# Nanobody mutations against an LtfC/p132/Gp6 beta-sandwich protein

The target is an LtfC/p132/Gp6 beta-sandwich domain-containing protein from Actinomycetes.

Target sequence: MTDIRRPTPTGNLNLPTVGDFTVSYEFSDGSDFPSAAELYFLIGRASGPQTRWDFTINGGVATLKIESEAVAQVKPQTPFWLMLGDLSTSPSTELEILTGRVKKVNANG

Starting nanobody, numbered sequentially along the chain: QLQLVESGGGLVQAGGSMRLSCAASRNVDLFYIGWHRQAPGKQRELVAKIQGDSPNYADSVKGRFTISRDNTKNTVYLQMNSLKVEDTAVYYCAARRRNGFDLYWGQGTQVTVSS

Computed backbone of the complex, before any changes:
Amino acid sequence: MTDIRRPTPTGNLNLPTVGDFTVSYEFSDGSDFPSAAELYFLIGRASGPQTRWDFTINGGVATLKIESEAVAQVKPQTPFWLMLGDLSTSPSTELEILTGRVKKVNANG
Amino acid sequence: QLQLVESGGGLVQAGGSMRLSCAASRNVDLFYIGWHRQAPGKQRELVAKIQGDSPNYADSVKGRFTISRDNTKNTVYLQMNSLKVEDTAVYYCAARRRNGFDLYWGQGTQVTVSS
């Protein structure tokens, strides 16, 4: 059952079939992330076990690198969410900023 | 289970310095660790966190506080300089395993800054 309380933009999480996965995000206007921010992927059905992949935030840039062994464990069509958390409160506030499905892409394809 | 014990709090005059310690029962380099504080009548707020080698600070403490980690002692530190009365609070250490879900809290240590 889909949660319809808040529409979220959709897209693919493009993971390589072989190799490490790396990605960086930054705001187009050069703004810093809030100091209390966390950014992470949740991968897997919401009703079942999920994998969490954390970004490291440095100023205005969030970076993530996942080793090839962990990347290989993620199957095509697995649902994912890109989450922005705000640790300024307890419990933290969480925002889904992108959702969709994993797509496996070939480097030499 | 992860156990976290804060120490180093106490009474200090405004303008002074104090160093808080958060001793962990396991290897701290596997965790993202942060310091939070709660002043009387206020909500708990993040003060500083360290993710790998990347520190982040609340605006209210930037330039005055420094977070650091000593993996050989399984300890994270908060060096607090140029203390203000407004920094008076109970300071809590919190940790979450890298790429994990569980959040662990210490018991807290009181910091009181007198004018």
């Amino acid at each position: 059952m889909t949660d319809i309380r808040r529409p979220t933009p959709t897209g693919n999480l493009n993971l390589p079939t072989v190799g490490d996965f790396t990605v960086s995000y930054e705001f187009s206007d050069g703004s810093d992330f809030p100091s209390a921010a966390e950014l992470y992927f949740l991968i897997g059905r919401a009703s079942g076990p999920q994998t969490r992949w954390d970004f490291t935030i440095n100023g205005g840039v969030a970076t993530l690198k996942i080793e090839s062994e962990a990347v290989a464990q993620v199957k095509p069509q697995t649902p994912f969410w890109l989450m922005l958390g705000d640790l300024s409160t307890s419990p933290s506030t969480e925002l889904e900023i992108l959702t969709g499905r994993v797509k496996k892409v070939n480097a030499n394809g | 289970q992860l156990q976290l014990v804060e120490s180093g709090g106490g009474l200090v005059q405004a303008g002074g310095s104090m160093r808080l310690s958060c001793a962990a029962s396991r290897n701290v380099d596997l965790f993202y660790i942060g310091w939070h504080r709660q002043a009387p009548g206020k909500q708990r707020e993040l003060v500083a966190k360290i993710q790998g080698d990347s520190p982040n600070y609340a605006d209210s403490v930037k330039g005055r506080f420094t977070i650091s980690r000593d993996n050989t002692k399984n300890t994270v530190y908060l060096q607090m300089n140029s203390l203000k009365v407004e920094d008076t609070a109970v300071y809590y250490c919190a940790a979450r395993r890298r790429n994990g879900f569980d959040l662990y809290w210490g018991q807290g240590t009181q910091v009181t800054v007198s004018s």

All structures and changes in binding described here are computed predictions, and none has been checked by experiment.

## Trial 1: R96N

With R96N in CDR3, predicted affinity falls. In the parent sequence (the best design so far), Arg96 forms salt bridges with target Glu38 and Asp54 and rests against target Arg52 despite their like charges. The variant cannot be placed reliably on the target. A short, neutral asparagine probably forfeits the pairing with this acidic patch, and Arg96 stays.

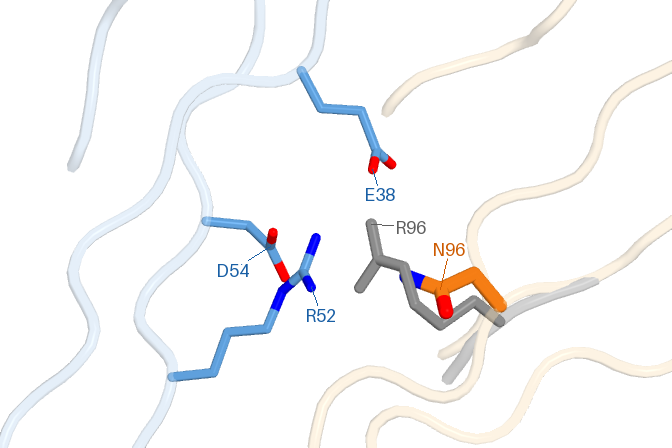
R96N overlaid on the parent pose, with the old side chain in gray, the new one in orange and target Glu38, Arg52 and Asp54 in blue. These views use one predicted model apiece and draw its polar contacts as dashes; the text follows the consensus of the predictions, so the two can differ.

## Trial 2: F101E

The CDR3 mutation F101E is predicted to diminish binding. Phe101 lies against target Leu42, Gln50 and Arg52, whereas the glutamate variant has no dependable binding mode. Although glutamate could in principle pair with the target arginine, this surface appears to prefer a broad, nonpolar ring. Phe101 is retained.

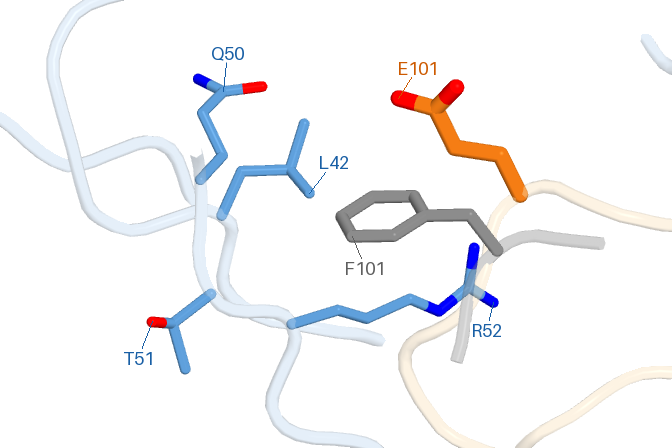
F101E overlaid on the parent pose, beside target Leu42, Gln50, Thr51 and Arg52.

## Trial 3: V28I

V28I in CDR1 ranks higher and becomes the parent sequence. Neither valine nor the slightly larger isoleucine keeps up a contact with the target. Elsewhere, binder Arg44 gains a backbone-to-backbone hydrogen bond with target Ser90, so the benefit may be indirect, perhaps through the way the nanobody settles.

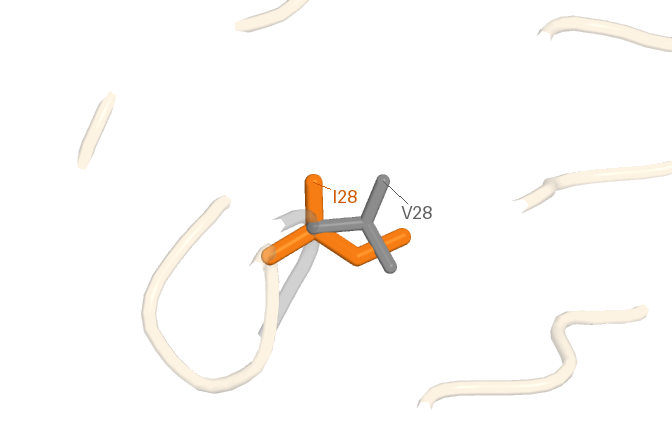
V28I, with no target residue near enough to show.

## Trial 4: Q51D

Q51D in CDR2 makes a far poorer predicted binder and is dropped. In the current parent sequence, Gln51 only brushes target Phe55, Thr56 and Ile57, yet the variant lacks a convincing pose. Aspartate shortens the side chain and adds a negative charge near target Glu38, and either change could be responsible.

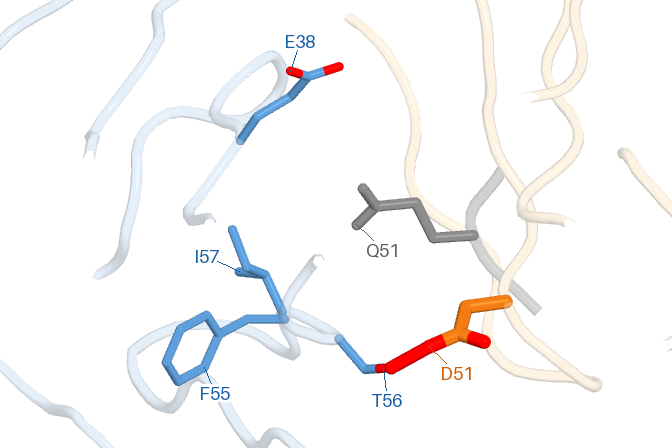
Q51D with target Glu38, Phe55, Thr56 and Ile57.

## Trial 5: Q51Y

Predicted affinity drops sharply with Q51Y. Glutamine's light contact with target Phe55 to Ile57 gives way to an uncertain placement of the whole nanobody. Since both a small acid and a large aromatic fare badly, the site seems to suit glutamine's flexible, neutral amide, which is kept.

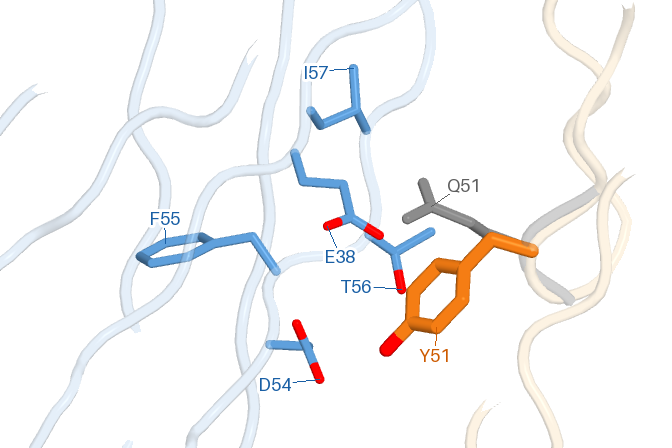
Q51Y overlaid on the parent pose, near target Glu38 and Asp54 to Ile57.

## Trial 6: L30N

L30N in CDR1 is predicted to boost binding and is carried forward. Position 30 has no lasting target contact as either leucine or asparagine. Nearby, binder Tyr32 gains a hydrogen bond to the backbone of target Phe55, suggesting that the polar replacement changes how CDR1 sits.

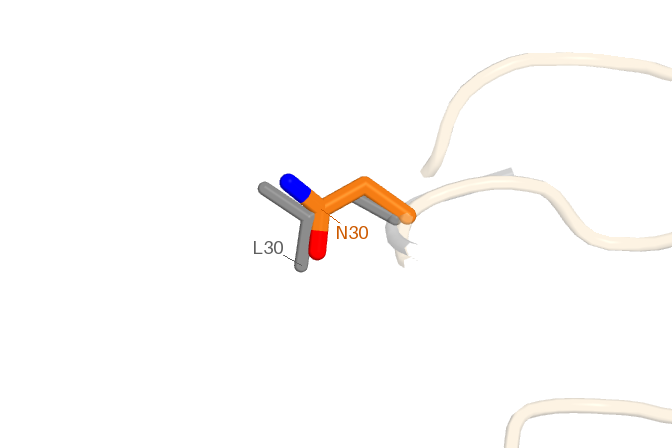
L30N, with no target residue in drawing range.

## Trial 7: K49N+R96W+G100E

The combination K49N+R96W+G100E ranks far lower. In the parent sequence, CDR2 Lys49 hydrogen-bonds to the backbone of target Ala37, Arg96 pairs with target Glu38 and Asp54, and CDR3 Gly100 grazes target Arg52 and Asp54. No reliable complex emerges for the variant. Removing two positive charges and adding a negative one plausibly suits the acidic patch poorly, but the mutations cannot be judged separately. None is kept.

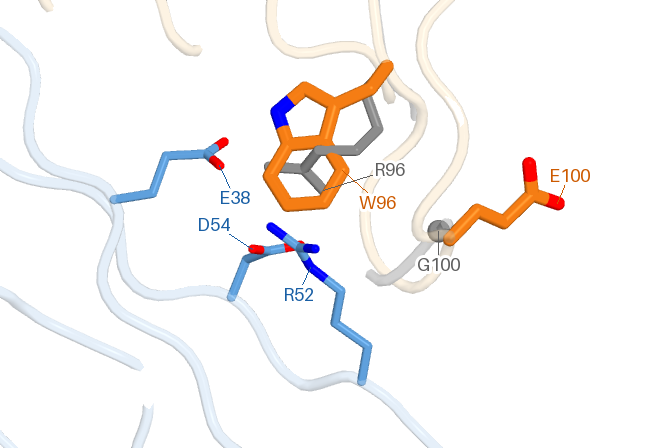
R96W and G100E overlaid on the parent pose, with target Glu38, Arg52 and Asp54.

## Trial 8: L103Y

L103Y in CDR3 is predicted to be harmful. Leu103 makes no consistent target contact, while the larger tyrosine just reaches target Glu38 and Leu87. Binder Arg44 meanwhile loses its packing against target Ser90, and the glancing new contacts apparently do not compensate. Leucine remains.

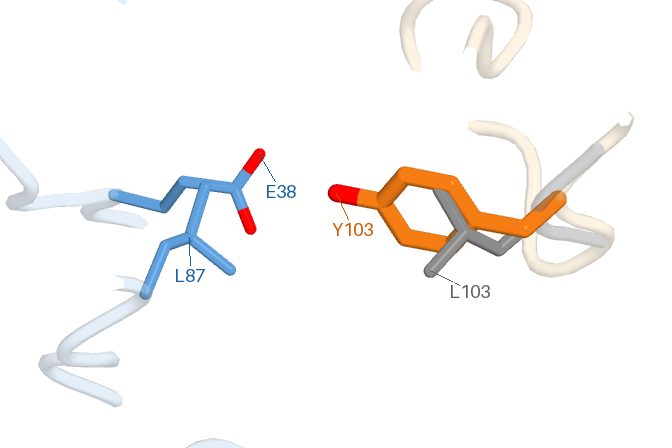
L103Y with target Glu38 and Leu87.

## Trial 9: R98L

With R98L in CDR3, predicted affinity falls steeply, so arginine stays. Arg98 has only marginal contact with target Asp54 and Lys65, and the leucine variant has no trustworthy pose. Such light contacts do not explain the size of the loss, though positive charge near the target's acidic residues may matter.

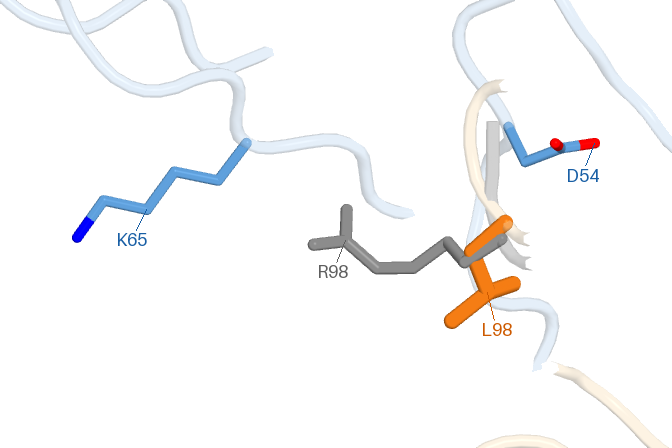
R98L with target Asp54 and Lys65.

## Trial 10: Y32N+S54A+R97E

Y32N+S54A+R97E, one mutation in each CDR, gives a better predicted binder and the next parent sequence. Tyr32 lies against target Asp54 and hydrogen-bonds to target Thr56 and the Phe55 backbone, whereas the smaller Asn32 only skims Asp54. Binder position 54 keeps its light contact with target Thr56, Ile57 and Asn58, as binder position 97 does with target Asp54.

Other residues rearrange their contacts. Binder Gln51 now packs against target Thr56 and hydrogen-bonds to the Phe55 backbone, and the backbone of binder Gly100 bonds to target Arg52. Binder Arg44 and Leu46 lose their packing with target Ser90 and Leu87, respectively, and Arg96 loses its salt bridge to target Asp54. Gln51 may be taking over the tyrosine's role, but no single mutation can be credited.

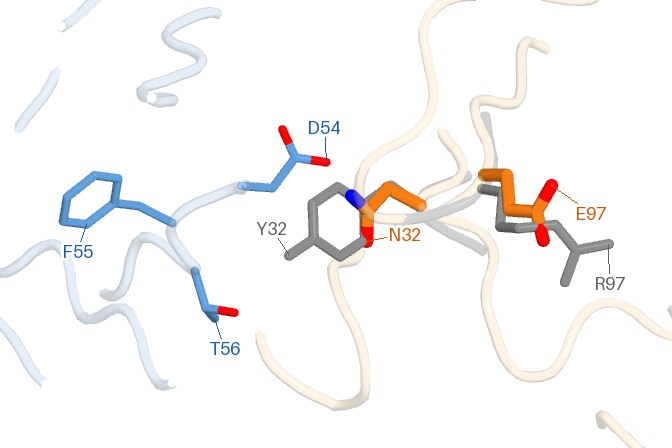
Y32N and R97E with target Asp54, Phe55 and Thr56.

## Trial 11: K49V

K49V in CDR2 is predicted to diminish binding greatly and is not adopted. Lysine reaches the backbone of target Ala37 with a hydrogen bond, which the short, nonpolar valine side chain cannot make. Valine instead sits against target Ala36, and the nanobody shifts. Binder Gln51 now bonds to the Ala37 backbone, giving up its hydrogen bonds to target Phe55 and Ile57 and its packing with Thr56, while binder Arg98 settles against target Asp54. Lys49 thus appears to help keep CDR2 aligned on the target.

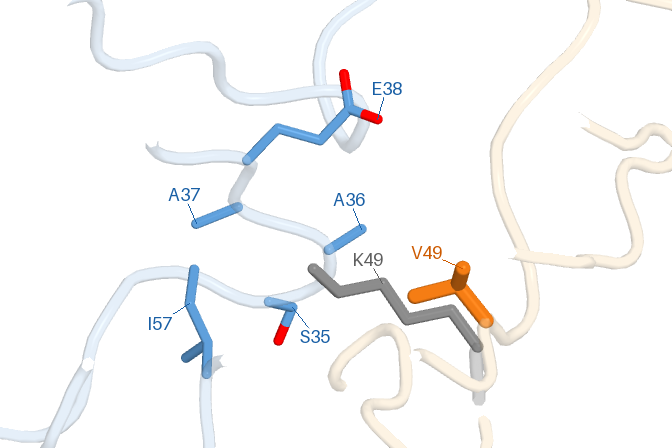
K49V with target Ser35, Ala36, Ala37, Glu38 and Ile57.

## Trial 12: K49L+N99W+G100R

K49L+N99W+G100R is a much poorer predicted binder, and the parent sequence stands. Before mutation, Lys49 bonds to the target Ala37 backbone and the Gly100 backbone bonds to target Arg52. Asn99 in CDR3 leans on that arginine and hydrogen-bonds with target Asp54, using both residues' backbones. The variant's placement is unresolved. Losing the lysine fits the K49V result, but the bulky CDR3 replacements could also contribute.

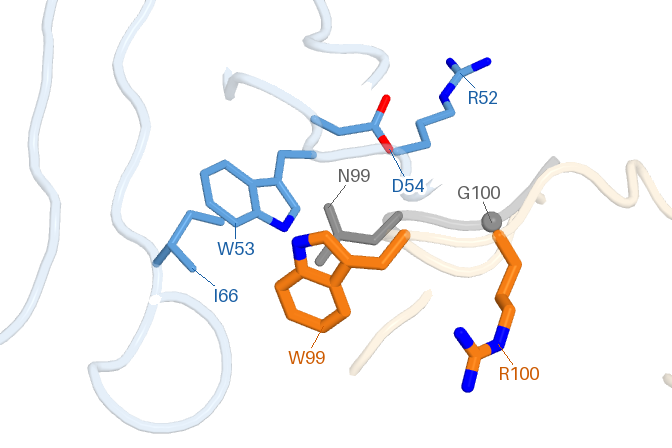
N99W and G100R with target Arg52, Trp53, Asp54 and Ile66.

## Trial 13: A54L+R96N+G100D

Predicted affinity falls a long way with A54L+R96N+G100D, which is discarded. In the parent sequence, binder Ala54 lightly meets target Thr56 to Asn58, Arg96 pairs with target Glu38, and Gly100 bonds to target Arg52. The variant yields no credible arrangement. R96N was already unfavorable alone in the starting design and may be part of the cause, though its share here is unknown.

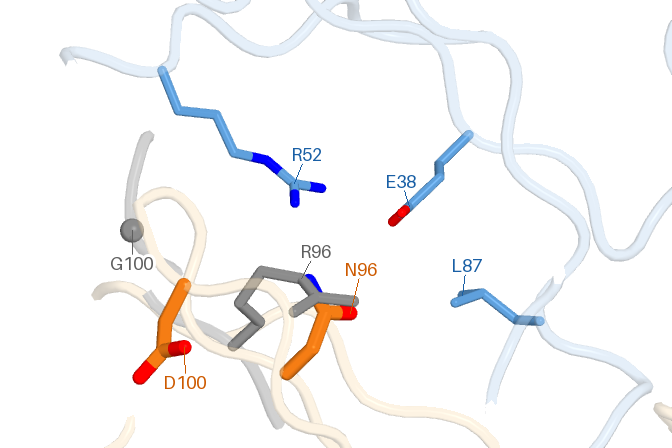
R96N and G100D with target Glu38, Arg52 and Leu87.

## Trial 14: N32P+G52D+L103R

N32P+G52D+L103R is predicted to be very harmful and is left out. Binder Asn32 only grazes target Asp54, and binder Gly52 (CDR2) and Leu103 (CDR3) have no persistent target contact, so lost contacts do not explain why the variant lacks a well-defined pose. Introducing proline and replacing glycine both restrict the backbone and might distort the loops.

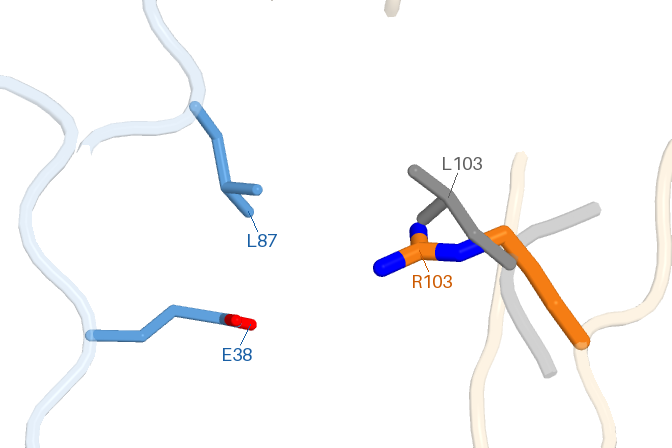
L103R with target Glu38 and Leu87.

## Trial 15: P55T

Predicted affinity rises with P55T in CDR2, which joins the parent sequence. Neither residue engages the target steadily, so the contacts offer no explanation. Removing proline's rigid ring may let neighboring interface residues sit more comfortably.

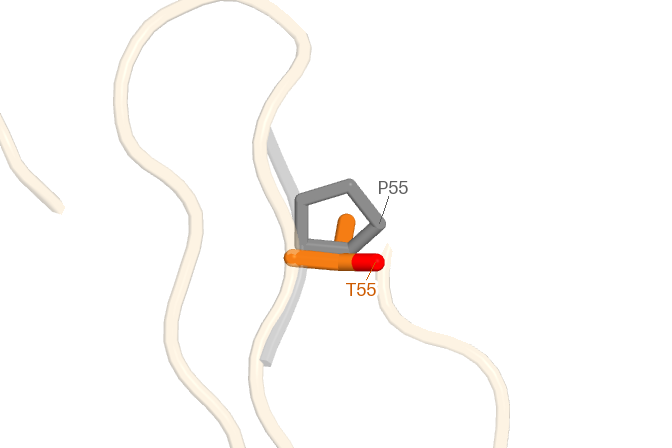
P55T, with no target residue close enough to appear.

## Trial 16: G100T

G100T in CDR3 is predicted to be harmless, ranking about level with the parent sequence. Glycine's backbone hydrogen bond to target Arg52 gives way to faint threonine contacts with target Arg52 and Asp54, and binder Asn99 stops packing against that arginine. These particular contacts seem dispensable, but without a gain, Gly100 stays.

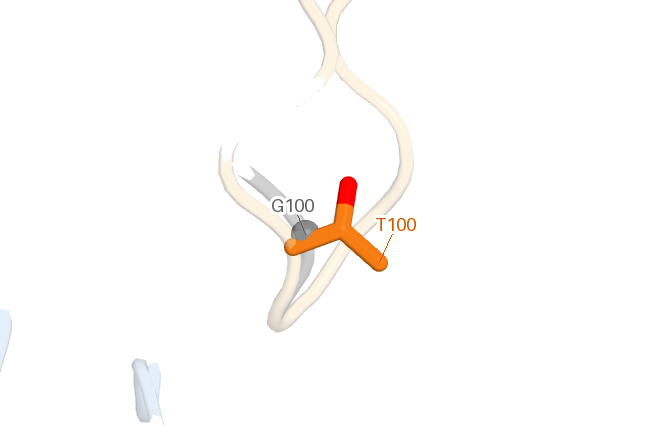
G100T, shown without target residues.

## Trial 17: N56T

N56T in CDR2 leaves predicted affinity about unchanged. Binder Asn56 hydrogen-bonds to the backbone of target Ile57, while threonine instead rests on Ser35 in a target loop. Binder Lys49 gains a hydrogen bond to the Ser35 backbone, and binder Tyr57 loses its backbone bond to the same serine. The exchanges appear to balance, and asparagine is retained.

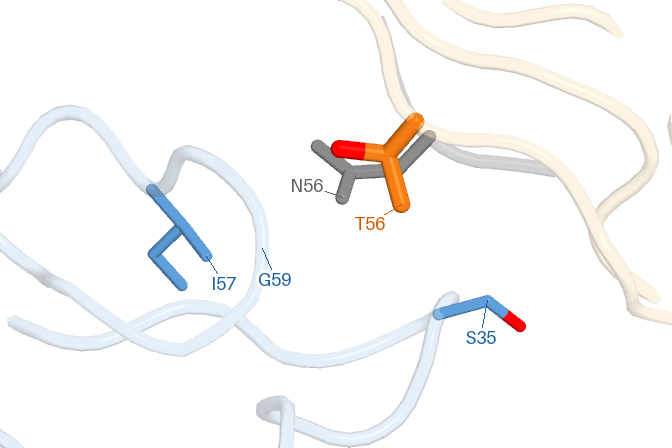
N56T with target Ser35, Ile57 and Gly59.

## Final design: V28I+L30N+Y32N+S54A+P55T+R97E

The best design overall comes from trial 15. It ranks far higher than the start, and its interface is predicted with confidence.

Final sequence: QLQLVESGGGLVQAGGSMRLSCAASRNIDNFNIGWHRQAPGKQRELVAKIQGDATNYADSVKGRFTISRDNTKNTVYLQMNSLKVEDTAVYYCAARERNGFDLYWGQGTQVTVSS

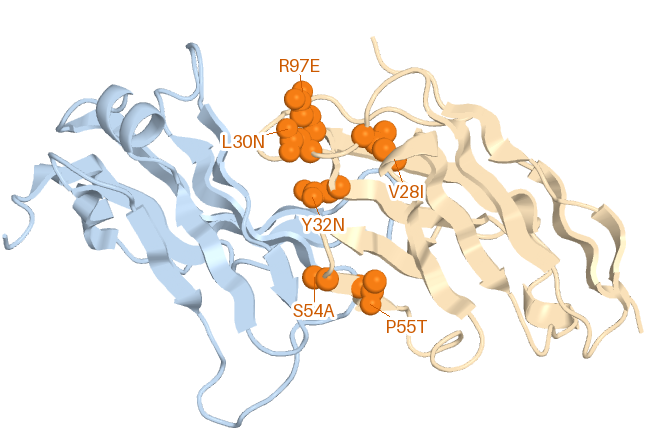
The final complex, with the target in pale blue, the binder in pale orange and side chains that differ from the start as orange spheres.

## What the target wants from a binder

The predictions favor an interface carried by CDR2 and CDR3, with much of the hydrogen bonding directed at the target's backbone. In CDR2 they favor long polar side chains: Lys49 reaches target Ala37, and Gln51 bonds to target Phe55 and Ile57 while lying against Thr56. Binder position 56 accepts asparagine or threonine. Around these, binder Ala54 meets target Asn58, the binder Tyr57 backbone bonds to target Ser35, and framework Leu46 covers target Ala36.

In CDR3 they favor a positive Arg96 opposite target Glu38 and an aromatic Phe101 against target Leu42 and Gln50 to Arg52. Arginine is preferred over leucine at binder position 98 despite its slight contact. Binder Asn99 fits against target Arg52 and Trp53 and bonds with Asp54, although it is never mutated alone. Binder position 100 tolerates glycine or threonine.

The predictions disfavor valine at binder position 49, aspartate or tyrosine at 51, loss of arginine at 96, glutamate at 101 and tyrosine at 103. The mutations predicted to be helpful leave the central residues intact and mostly lie at positions with little or no target contact, where they may improve how the loops present those residues.